# Designing an antibody Fv against a YafO toxin

A glutamate in the last helix of the target faces both chains of the starting antibody, meeting a leucine, a tyrosine and an arginine. Around it lie more acidic side chains, an isoleucine and a few basic residues. The target is the putative toxin of the YafO-YafN toxin-antitoxin system of Gammaproteobacteria.

Target sequence: MTRVFKARPILDALTEAEQHQLVSDFKSYKEGELPELFGRDVLYDHPMNLAAIKDEEVRHLHLGNADAPWPIWKAQFNRTSDKHLVYCCGDTHPDRYLLMAILTPSAHDKAKDNNVMSRLGTMAEKFKEIH

Starting Fv: VH: EVQLVQSGAEVKKPGSSVKVSCKASGGNFSDDFISWVRQAPGQGLEWMGGIIVVDGTPNYAQKFQGRVTITADESTSTAYMELSSLRSEDTAVYYCARITWIDGILYISWGQGTLVTVSS VL: NFMLTQPHSVSESPGKTVTISCTRSSGSIERRRIYWYQQRPGSAPTTVIYRGNRRQSGVPDRFSGSIDSSSNSASLTISGLKTEDEADYYCQSKDRSRRTRVFGGGTKLTVL

Here is the predicted structure of the unmutated complex.
Amino acid sequence: MTRVFKARPILDALTEAEQHQLVSDFKSYKEGELPELFGRDVLYDHPMNLAAIKDEEVRHLHLGNADAPWPIWKAQFNRTSDKHLVYCCGDTHPDRYLLMAILTPSAHDKAKDNNVMSRLGTMAEKFKEIH
Amino acid sequence: EVQLVQSGAEVKKPGSSVKVSCKASGGNFSDDFISWVRQAPGQGLEWMGGIIVVDGTPNYAQKFQGRVTITADESTSTAYMELSSLRSEDTAVYYCARITWIDGILYISWGQGTLVTVSS
Amino acid sequence: NFMLTQPHSVSESPGKTVTISCTRSSGSIERRRIYWYQQRPGSAPTTVIYRGNRRQSGVPDRFSGSIDSSSNSASLTISGLKTEDEADYYCQSKDRSRRTRVFGGGTKLTVL
């Protein structure tokens, strides 16, 4: 069964209603649906990414804009944005996920900030040592 | 300071049960992973089972499935391991071990051990 | 199901370097799931290495861990050997599919 956990940055960035919607969409997504505002979902695997981010297989999921959603016919991989949900899964419980942060605006530039990414890598490592 | 303090040594008869406690201090017990590990005299370490405290559902090594019960009480920060249908080969030192994070530093800490002797 | 095989014993002189191996019998060894523990006679184990190559806080940097994919093994390396390093050393791996853990048989290190 898919279980979703939220790190402090998610709790701080979103209202309770927004958190509930994000978690509901994320569970549906991992069970095979594609929510309207979910786009490209890839690892941080560029050579310039921190080892901790790459080693913990941290992913980012591009989030759409409700005011201008992607067309239904647009393939998920082509749904790109500058607002990214950063998350990881468990080690012994790969059906468990930690939503760590939403990088916005200019998510690409924020992912170059080694202080931000180091903290996210530590969160992922912690989650995988327990789950 | 991260500490694990286990209950005292026990002498048991074959066929009975033993319940060993492991009290944690420091960190946030609810976020932790607790293992139980035993060591028979002159032998190596043997993993018995573990529990993610917030989860409440343990996992056991196949050898002990059906005889071992691992629980955790968040209100007292205490984990328990109960082994039933004791036999003489269950004579061992029983350890708890804890994985916890405090301020970005990982601690994998061990209790002092509890000797359980099974004899007639 | 897999086993972790360690040499029964190793020995080396003070100041030298020793390597203790831990070979996985089936399936690929995975660095992030490997742990090393030290146990001195009469004492509880203590943690040396987690995630294959990370030292626990307080462990001297002369202890290091590594993986060799070609031999499907993990290694604990202790440089600048000291007499207090004389102990039993155990490797451990997570078993992801069973959500359990497996210990190696242990290695007695003698410092002569």

Structures and binding changes here are a computational model's predictions, not laboratory observations. Residues are numbered sequentially along each chain, not by an antibody scheme. Each mutant is made from, and compared with, the best design so far, called the incumbent.

## Mutant 1

Q: Is heavy-chain L106K with light-chain R101L likely to improve, impair or maintain binding?

A: It likely impairs binding severely, so the starting design stays. Heavy-chain L106 rests against target E129. Lysine keeps that contact and adds salt bridges to target E125 and E129, while light-chain L101 gives up a faint touch on E129. Elsewhere, heavy-chain I99 leaves target I130, light-chain R51 fits less closely against target E129, and light-chain R99 loses its bridge to target D95. New charge pairs may not repay disturbing their neighbours.

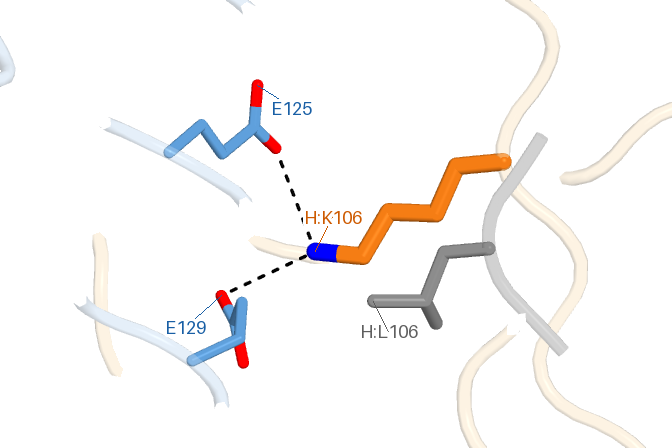
Heavy-chain L106K beside target E125 and E129, with the old side chain gray, the new one orange and target residues blue. In every panel, a dashed line is a polar contact in that particular model; the description keeps to bonds found in a majority of the models.

## Mutant 2

Q: Is heavy-chain W101F with light-chain R33K better than, worse than or the same as the incumbent?

A: Worse, by prediction, and it is dropped. The smaller heavy-chain ring keeps target K126 and trades E125 for E129. Light-chain K33 still pairs with target D91 but lacks arginine's close fit, and light-chain R96 loses its own bridge to D91 as it reaches target P94. A looser hold on that aspartate may be the cost.

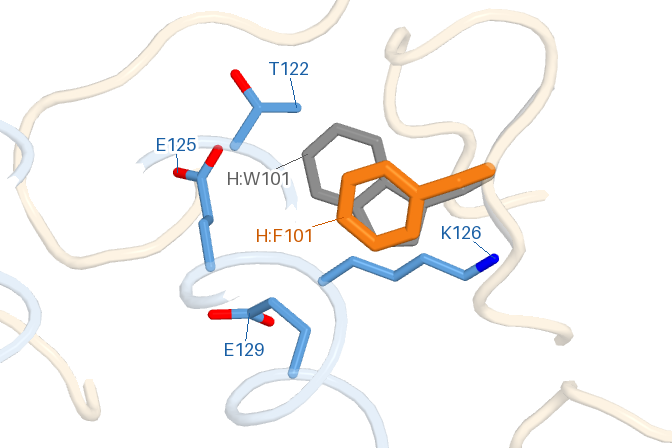
Heavy-chain W101F beside target T122, E125, K126 and E129.

## Mutant 3

Q: What does heavy-chain N28I/L106M do to binding?

A: It weakens predicted binding, so the incumbent stands. Position 28 makes no lasting contact either way, and methionine lies against target E129 as leucine does. Heavy-chain D31 gains a salt bridge to target K126, but heavy-chain I99 shifts from target I130 to E129, and light-chain R51 loosens against E129. Similar losses accompany mutant 1, suggesting that longer side chains at heavy-chain 106 unsettle this region.

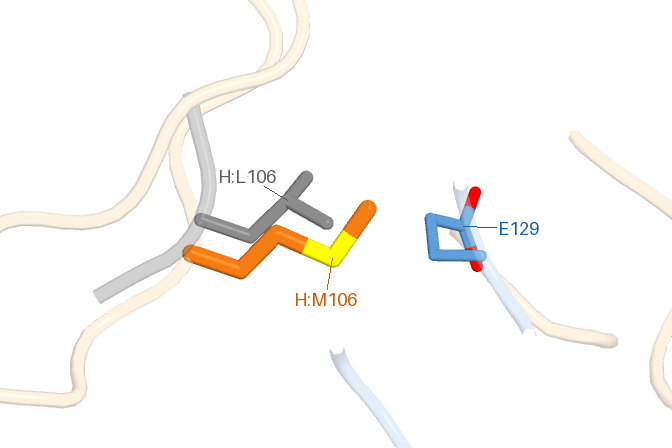
Heavy-chain L106M beside target E129.

## Mutant 4

Q: Does heavy-chain D31E/W101F improve complementarity at the interface?

A: Yes, modelled binding improves, and this becomes the incumbent. Tryptophan covers target E125 and K126, whereas phenylalanine lies across K126, E129 and I130, giving the ring a hydrophobic partner. Heavy-chain 31 only grazes target I130 with either acid. The ring's new seat is a plausible cause, but W101F also appears in mutant 2, so the accompanying substitution matters.

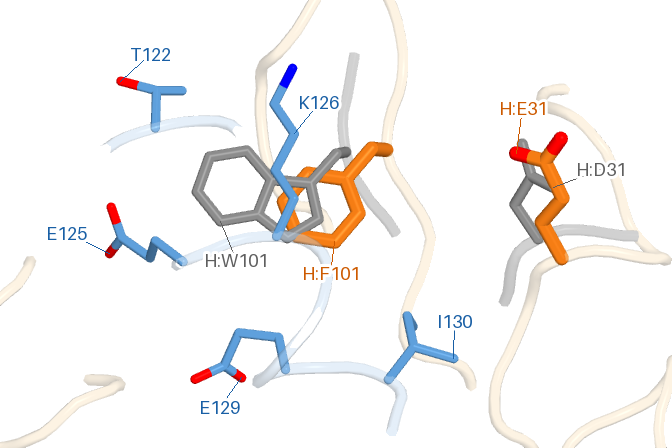
Heavy-chain D31E/W101F beside target T122, E125, K126, E129 and I130.

## Mutant 5

Q: Does light-chain Y50N/K94E disrupt association with the target?

A: Yes, association is predicted to suffer greatly, and the mutant is discarded. In the incumbent, light-chain K94 pairs with target D91 and hydrogen-bonds to the backbone of target K128, while light-chain Y50, in the framework, skims target E125. The mutant cannot be placed reliably, so its contacts are unknown. Repulsion between the new glutamate and target D91 is a reasonable guess.

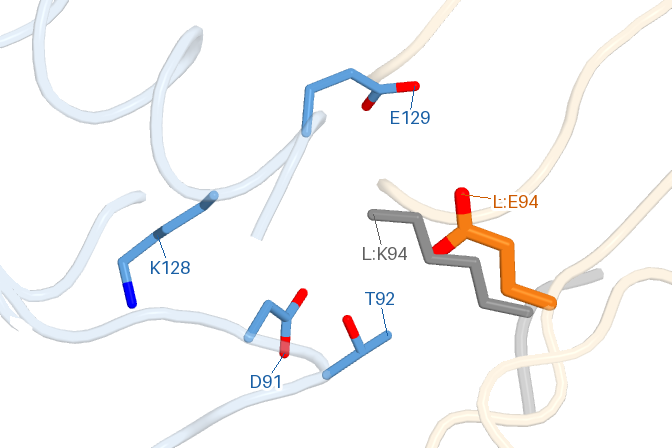
Light-chain K94E with target D91, T92, K128 and E129.

## Mutant 6

Q: Would you expect heavy-chain D55R with light-chain R33V/R99N to improve, impair or maintain binding?

A: It likely impairs binding by a wide margin, and nothing is kept. All the replaced residues form salt bridges: heavy-chain D55 with target R3 and R96, light-chain R33 with target D91, and light-chain R99 with target D95. No trustworthy arrangement emerges for the mutant. Removing those pairs and pointing an arginine at target arginines probably hurts, though the effects cannot be separated.

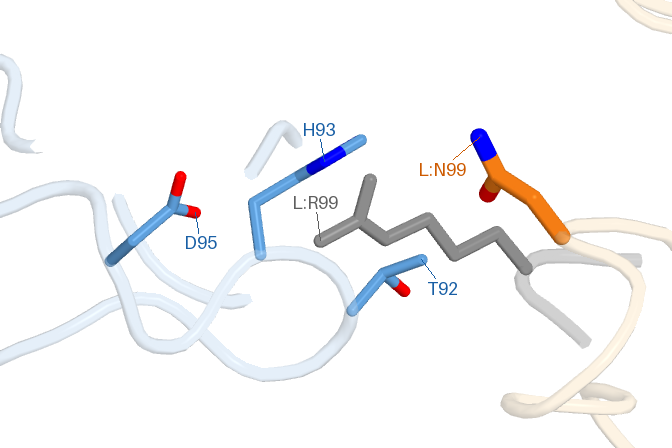
Light-chain R99N with target T92, H93 and D95.

## Mutant 7

Q: Does heavy-chain P58T with light-chain R96Y bind better than, worse than or the same as the incumbent?

A: Better, as computed, and both substitutions carry forward. Light-chain 96 gives up its salt bridge and backbone hydrogen bond to target D91 and instead lays a ring along target D91, T92 and P94. Heavy-chain 58 stays off the target, yet its neighbours engage: V54 meets target F5, D55 settles against target R3, and T57 hydrogen-bonds to target R96. Heavy-chain I52 leaves target I130. Removing proline may let that loop adjust, and either substitution could supply the gain.

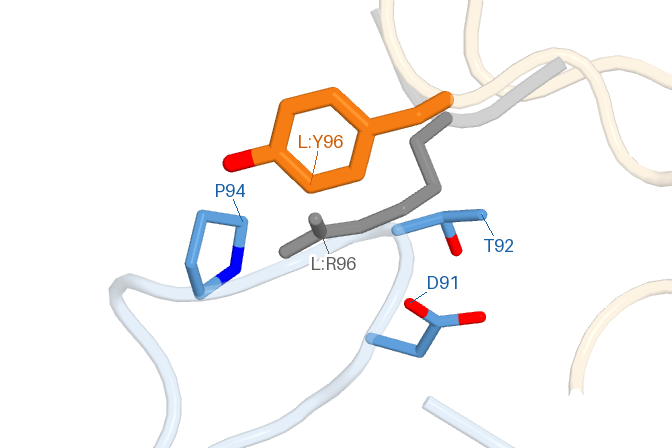
Light-chain R96Y beside target D91, T92 and P94.

## Mutant 8

Q: What does heavy-chain D32S with light-chain E30D/R54K do to binding?

A: It strengthens predicted binding and takes over as incumbent. Light-chain R54 by now only brushes target D55 and E125, whereas lysine forms a salt bridge with E125. Heavy-chain 32 still grazes target I130, light-chain 30 stays out of contact, and heavy-chain V54 leaves target F5. The bridge may help, as may shedding a negative charge near an acidic surface.

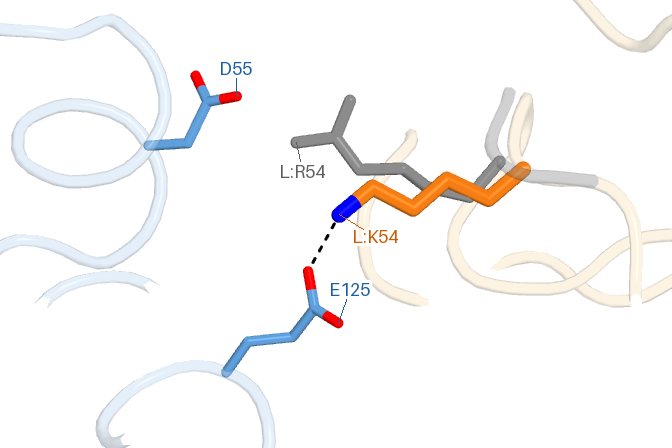
Light-chain R54K beside target D55 and E125.

## Mutant 9

Q: Does heavy-chain S32R with light-chain R33G/R51N make the interface more complementary?

A: No, modelled binding worsens, and the incumbent remains. Light-chain R51 bridges target E56 and E129, but the short, neutral asparagine offers only a hydrogen bond to E129. Light-chain G33 abandons target D91, and heavy-chain R32 remains marginal. Nearby, light-chain R32 picks up target E56 while light-chain R31 loses target D55. Less positive charge against this acidic patch is a plausible explanation.

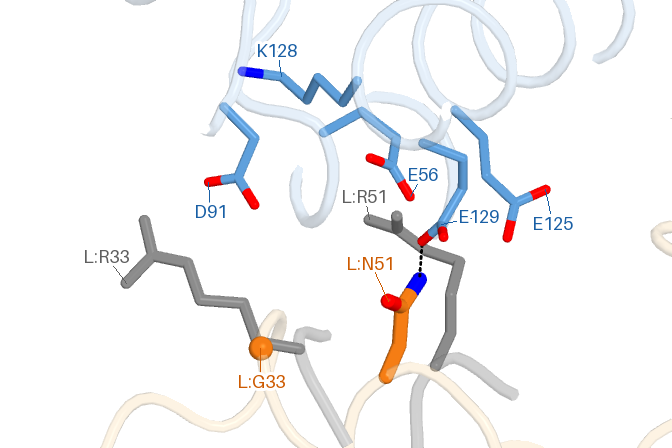
Light-chain R33G/R51N beside target E56, D91, E125, K128 and E129.

## Mutant 10

Q: Does heavy-chain D55V/F101T disrupt association?

A: Yes, predicted association weakens, so neither substitution is kept. Valine touches target R3 and F5 but cannot replace aspartate's salt bridges to target R3 and R96. Threonine reaches target K126 alone, losing the ring's contacts with E129 and I130. Both losses could contribute.

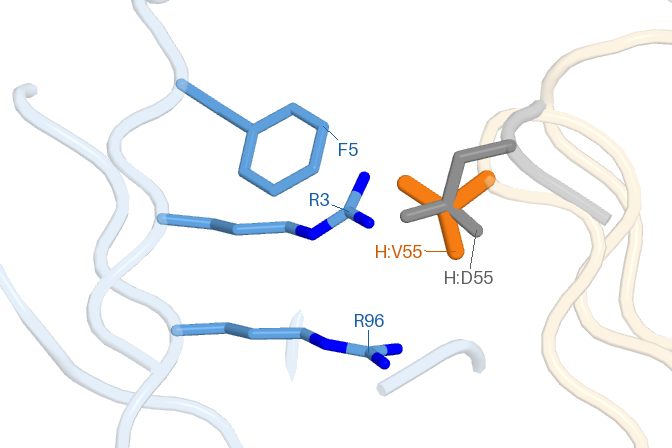
Heavy-chain D55V beside target R3, F5 and R96.

## Mutant 11

Q: Is light-chain R33H/R51Y likely to improve, impair or maintain binding?

A: It likely impairs binding sharply and is set aside. Histidine hydrogen-bonds to target D91, and tyrosine hydrogen-bonds to target E56 while lying against E125 and E129. The arginines' salt bridges are gone, however, and heavy-chain F101 slips off target I130. Hydrogen bonds and bulk seem poor replacements for charge among these carboxylates.

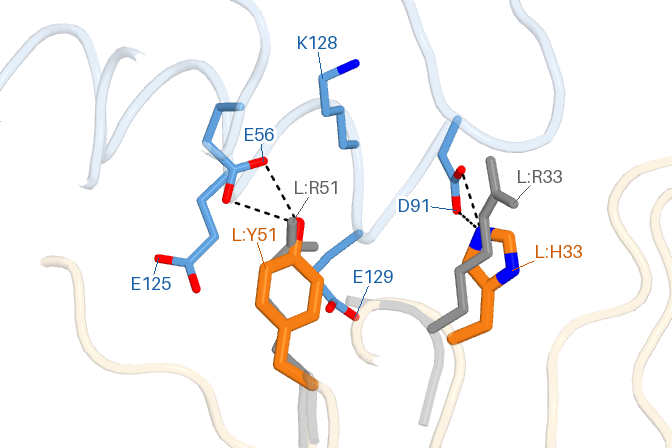
Light-chain R33H/R51Y beside target E56, D91, E125, K128 and E129.

## Mutant 12

Q: Is heavy-chain S32W/I52H with light-chain R31H better than, worse than or level with the incumbent?

A: Far worse, by prediction, so it is dropped. Heavy-chain 52 exchanges its contact with target H131 for one with H93 and a hydrogen bond to the I130 backbone. The tryptophan finds no stable partner, and neighbouring heavy-chain F33 loses target I130. Light-chain 31 goes from a salt bridge with target D55 to a glancing touch. The damage may be both hydrophobic and electrostatic.

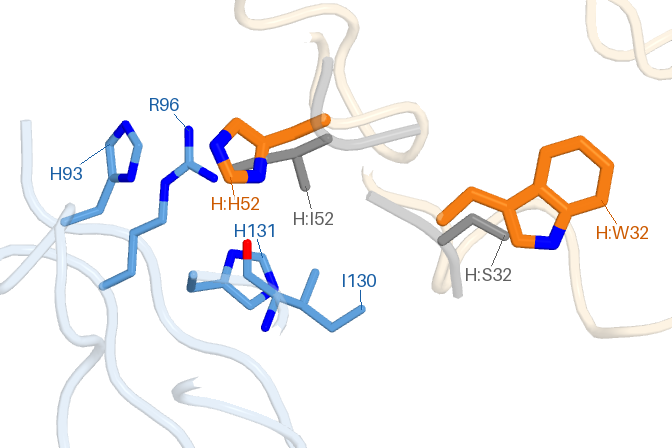
Heavy-chain S32W/I52H with target H93, R96, I130 and H131.

## Mutant 13

Q: What does light-chain R33G/Q56L do to binding?

A: Nothing notable: predicted binding holds steady, and the incumbent stays. Glycine loses target D91, and light-chain 56 has no steady contact before or after. Light-chain R51 now bridges to D91 and light-chain Y50 hydrogen-bonds to target E125, although heavy-chain F101 leaves target I130. Light-chain R33 thus looks dispensable when R51 can cover for it, which casts suspicion on the loss of R51 in mutants 9 and 11.

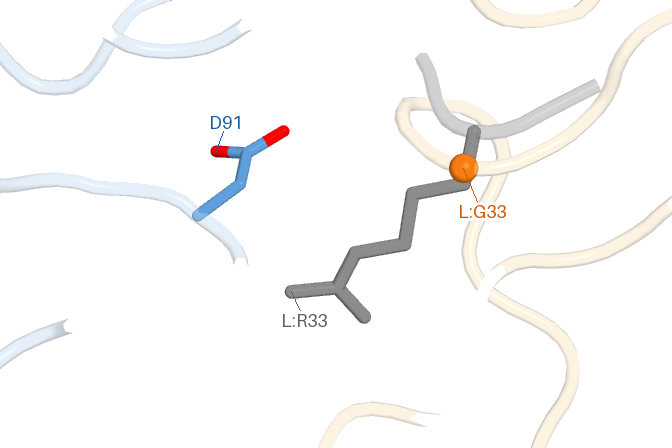
Light-chain R33G beside target D91.

## Mutant 14

Q: Does heavy-chain E31Y/F101D improve complementarity?

A: No, computed binding is essentially unchanged, and the pair is not adopted. Aspartate gives up the ring's contacts with target E129 and I130 but forms a salt bridge with target K126. Tyrosine settles onto I130, which glutamate only skims. Heavy-chain V54 and L106 also reach target F5 and K126, respectively. Gains and losses appear to cancel.

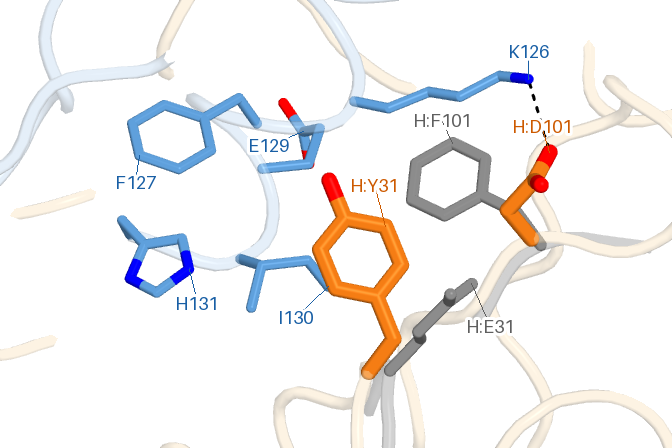
Heavy-chain E31Y/F101D beside target K126, F127, E129, I130 and H131.

## Mutant 15

Q: Does heavy-chain F101D with light-chain K54R disrupt association?

A: No, association is predicted to be about the same, so the incumbent holds. Aspartate again trades the ring's broad contact for a bridge to target K126, with the same gains at heavy-chain V54 and L106. Light-chain 54 pairs with target E125 as either lysine or arginine. The aspartate apparently does not need the tyrosine of mutant 14 to be tolerated.

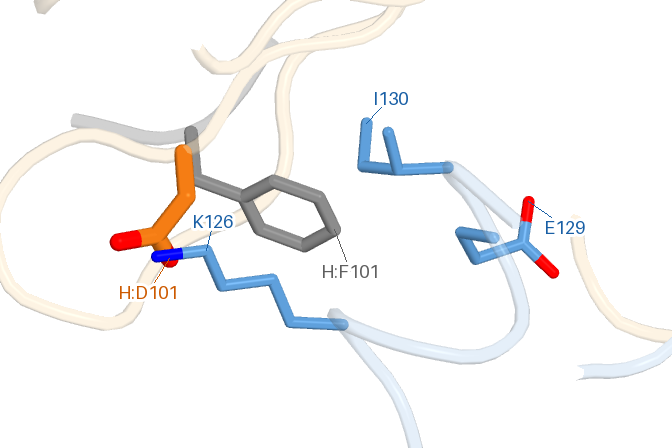
Heavy-chain F101D beside target K126, E129 and I130.

## Mutant 16

Q: Would light-chain R32Y/K94N/R99Q improve, impair or maintain binding?

A: It likely impairs binding and is not kept. Tyrosine still hydrogen-bonds to target D55, whose backbone the arginine holds. Asparagine reduces the salt bridge with target D91 to a hydrogen bond and loses target T92 and K128. Glutamine retains target T92 and H93 but not the bridge to D95. Again, neutral polar groups seem to fall short of charged ones.

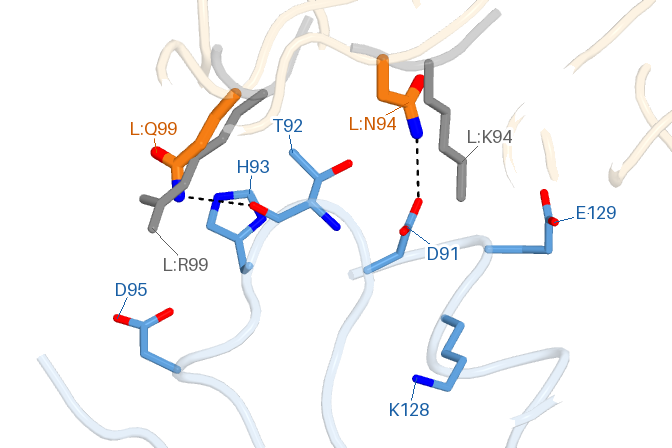
Light-chain K94N/R99Q beside target D91, T92, H93, D95, K128 and E129.

## The best design

Mutant 8 is the best overall, with far better predicted binding than the start. It carries heavy-chain D31E/D32S/P58T/W101F and light-chain E30D/R54K/R96Y.

Final Fv: VH: EVQLVQSGAEVKKPGSSVKVSCKASGGNFSESFISWVRQAPGQGLEWMGGIIVVDGTTNYAQKFQGRVTITADESTSTAYMELSSLRSEDTAVYYCARITFIDGILYISWGQGTLVTVSS VL: NFMLTQPHSVSESPGKTVTISCTRSSGSIDRRRIYWYQQRPGSAPTTVIYRGNKRQSGVPDRFSGSIDSSSNSASLTISGLKTEDEADYYCQSKDYSRRTRVFGGGTKLTVL

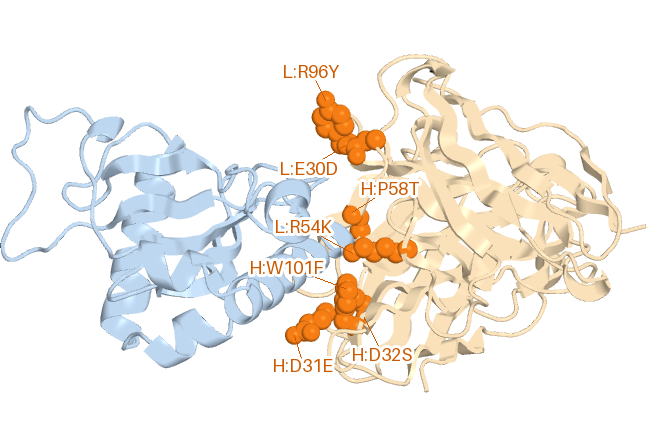
The whole final complex, with the target pale blue, the binder pale orange and side chains that differ from the start as orange spheres.

## What this target wants

The predictions favor a positively charged light chain: R51 against target E56 and E129, K94 against D91, R99 against D95, R31 against D55, and lysine or arginine at 54 against E125. Not every charge is needed, since light-chain R33 can go with R51 present, and light-chain 96 accepts a tyrosine beside target T92.

On the heavy chain, they favor D55 facing target R3 and R96, supported by T57. Hydrophobic side chains cover the target's C-terminal end: heavy-chain F33 and I99 on I130, I52 on H131, and L106 on E129. Heavy-chain 101 can be a phenylalanine spanning the helix or an aspartate paired with target K126.

Because the substitutions come in groups, these assignments remain inferences. The predictions argue against lengthening heavy-chain 106, removing the acid at heavy-chain 55, and neutralizing or reversing the light chain's central charges, especially R51 and K94, even where a hydrogen bond survives.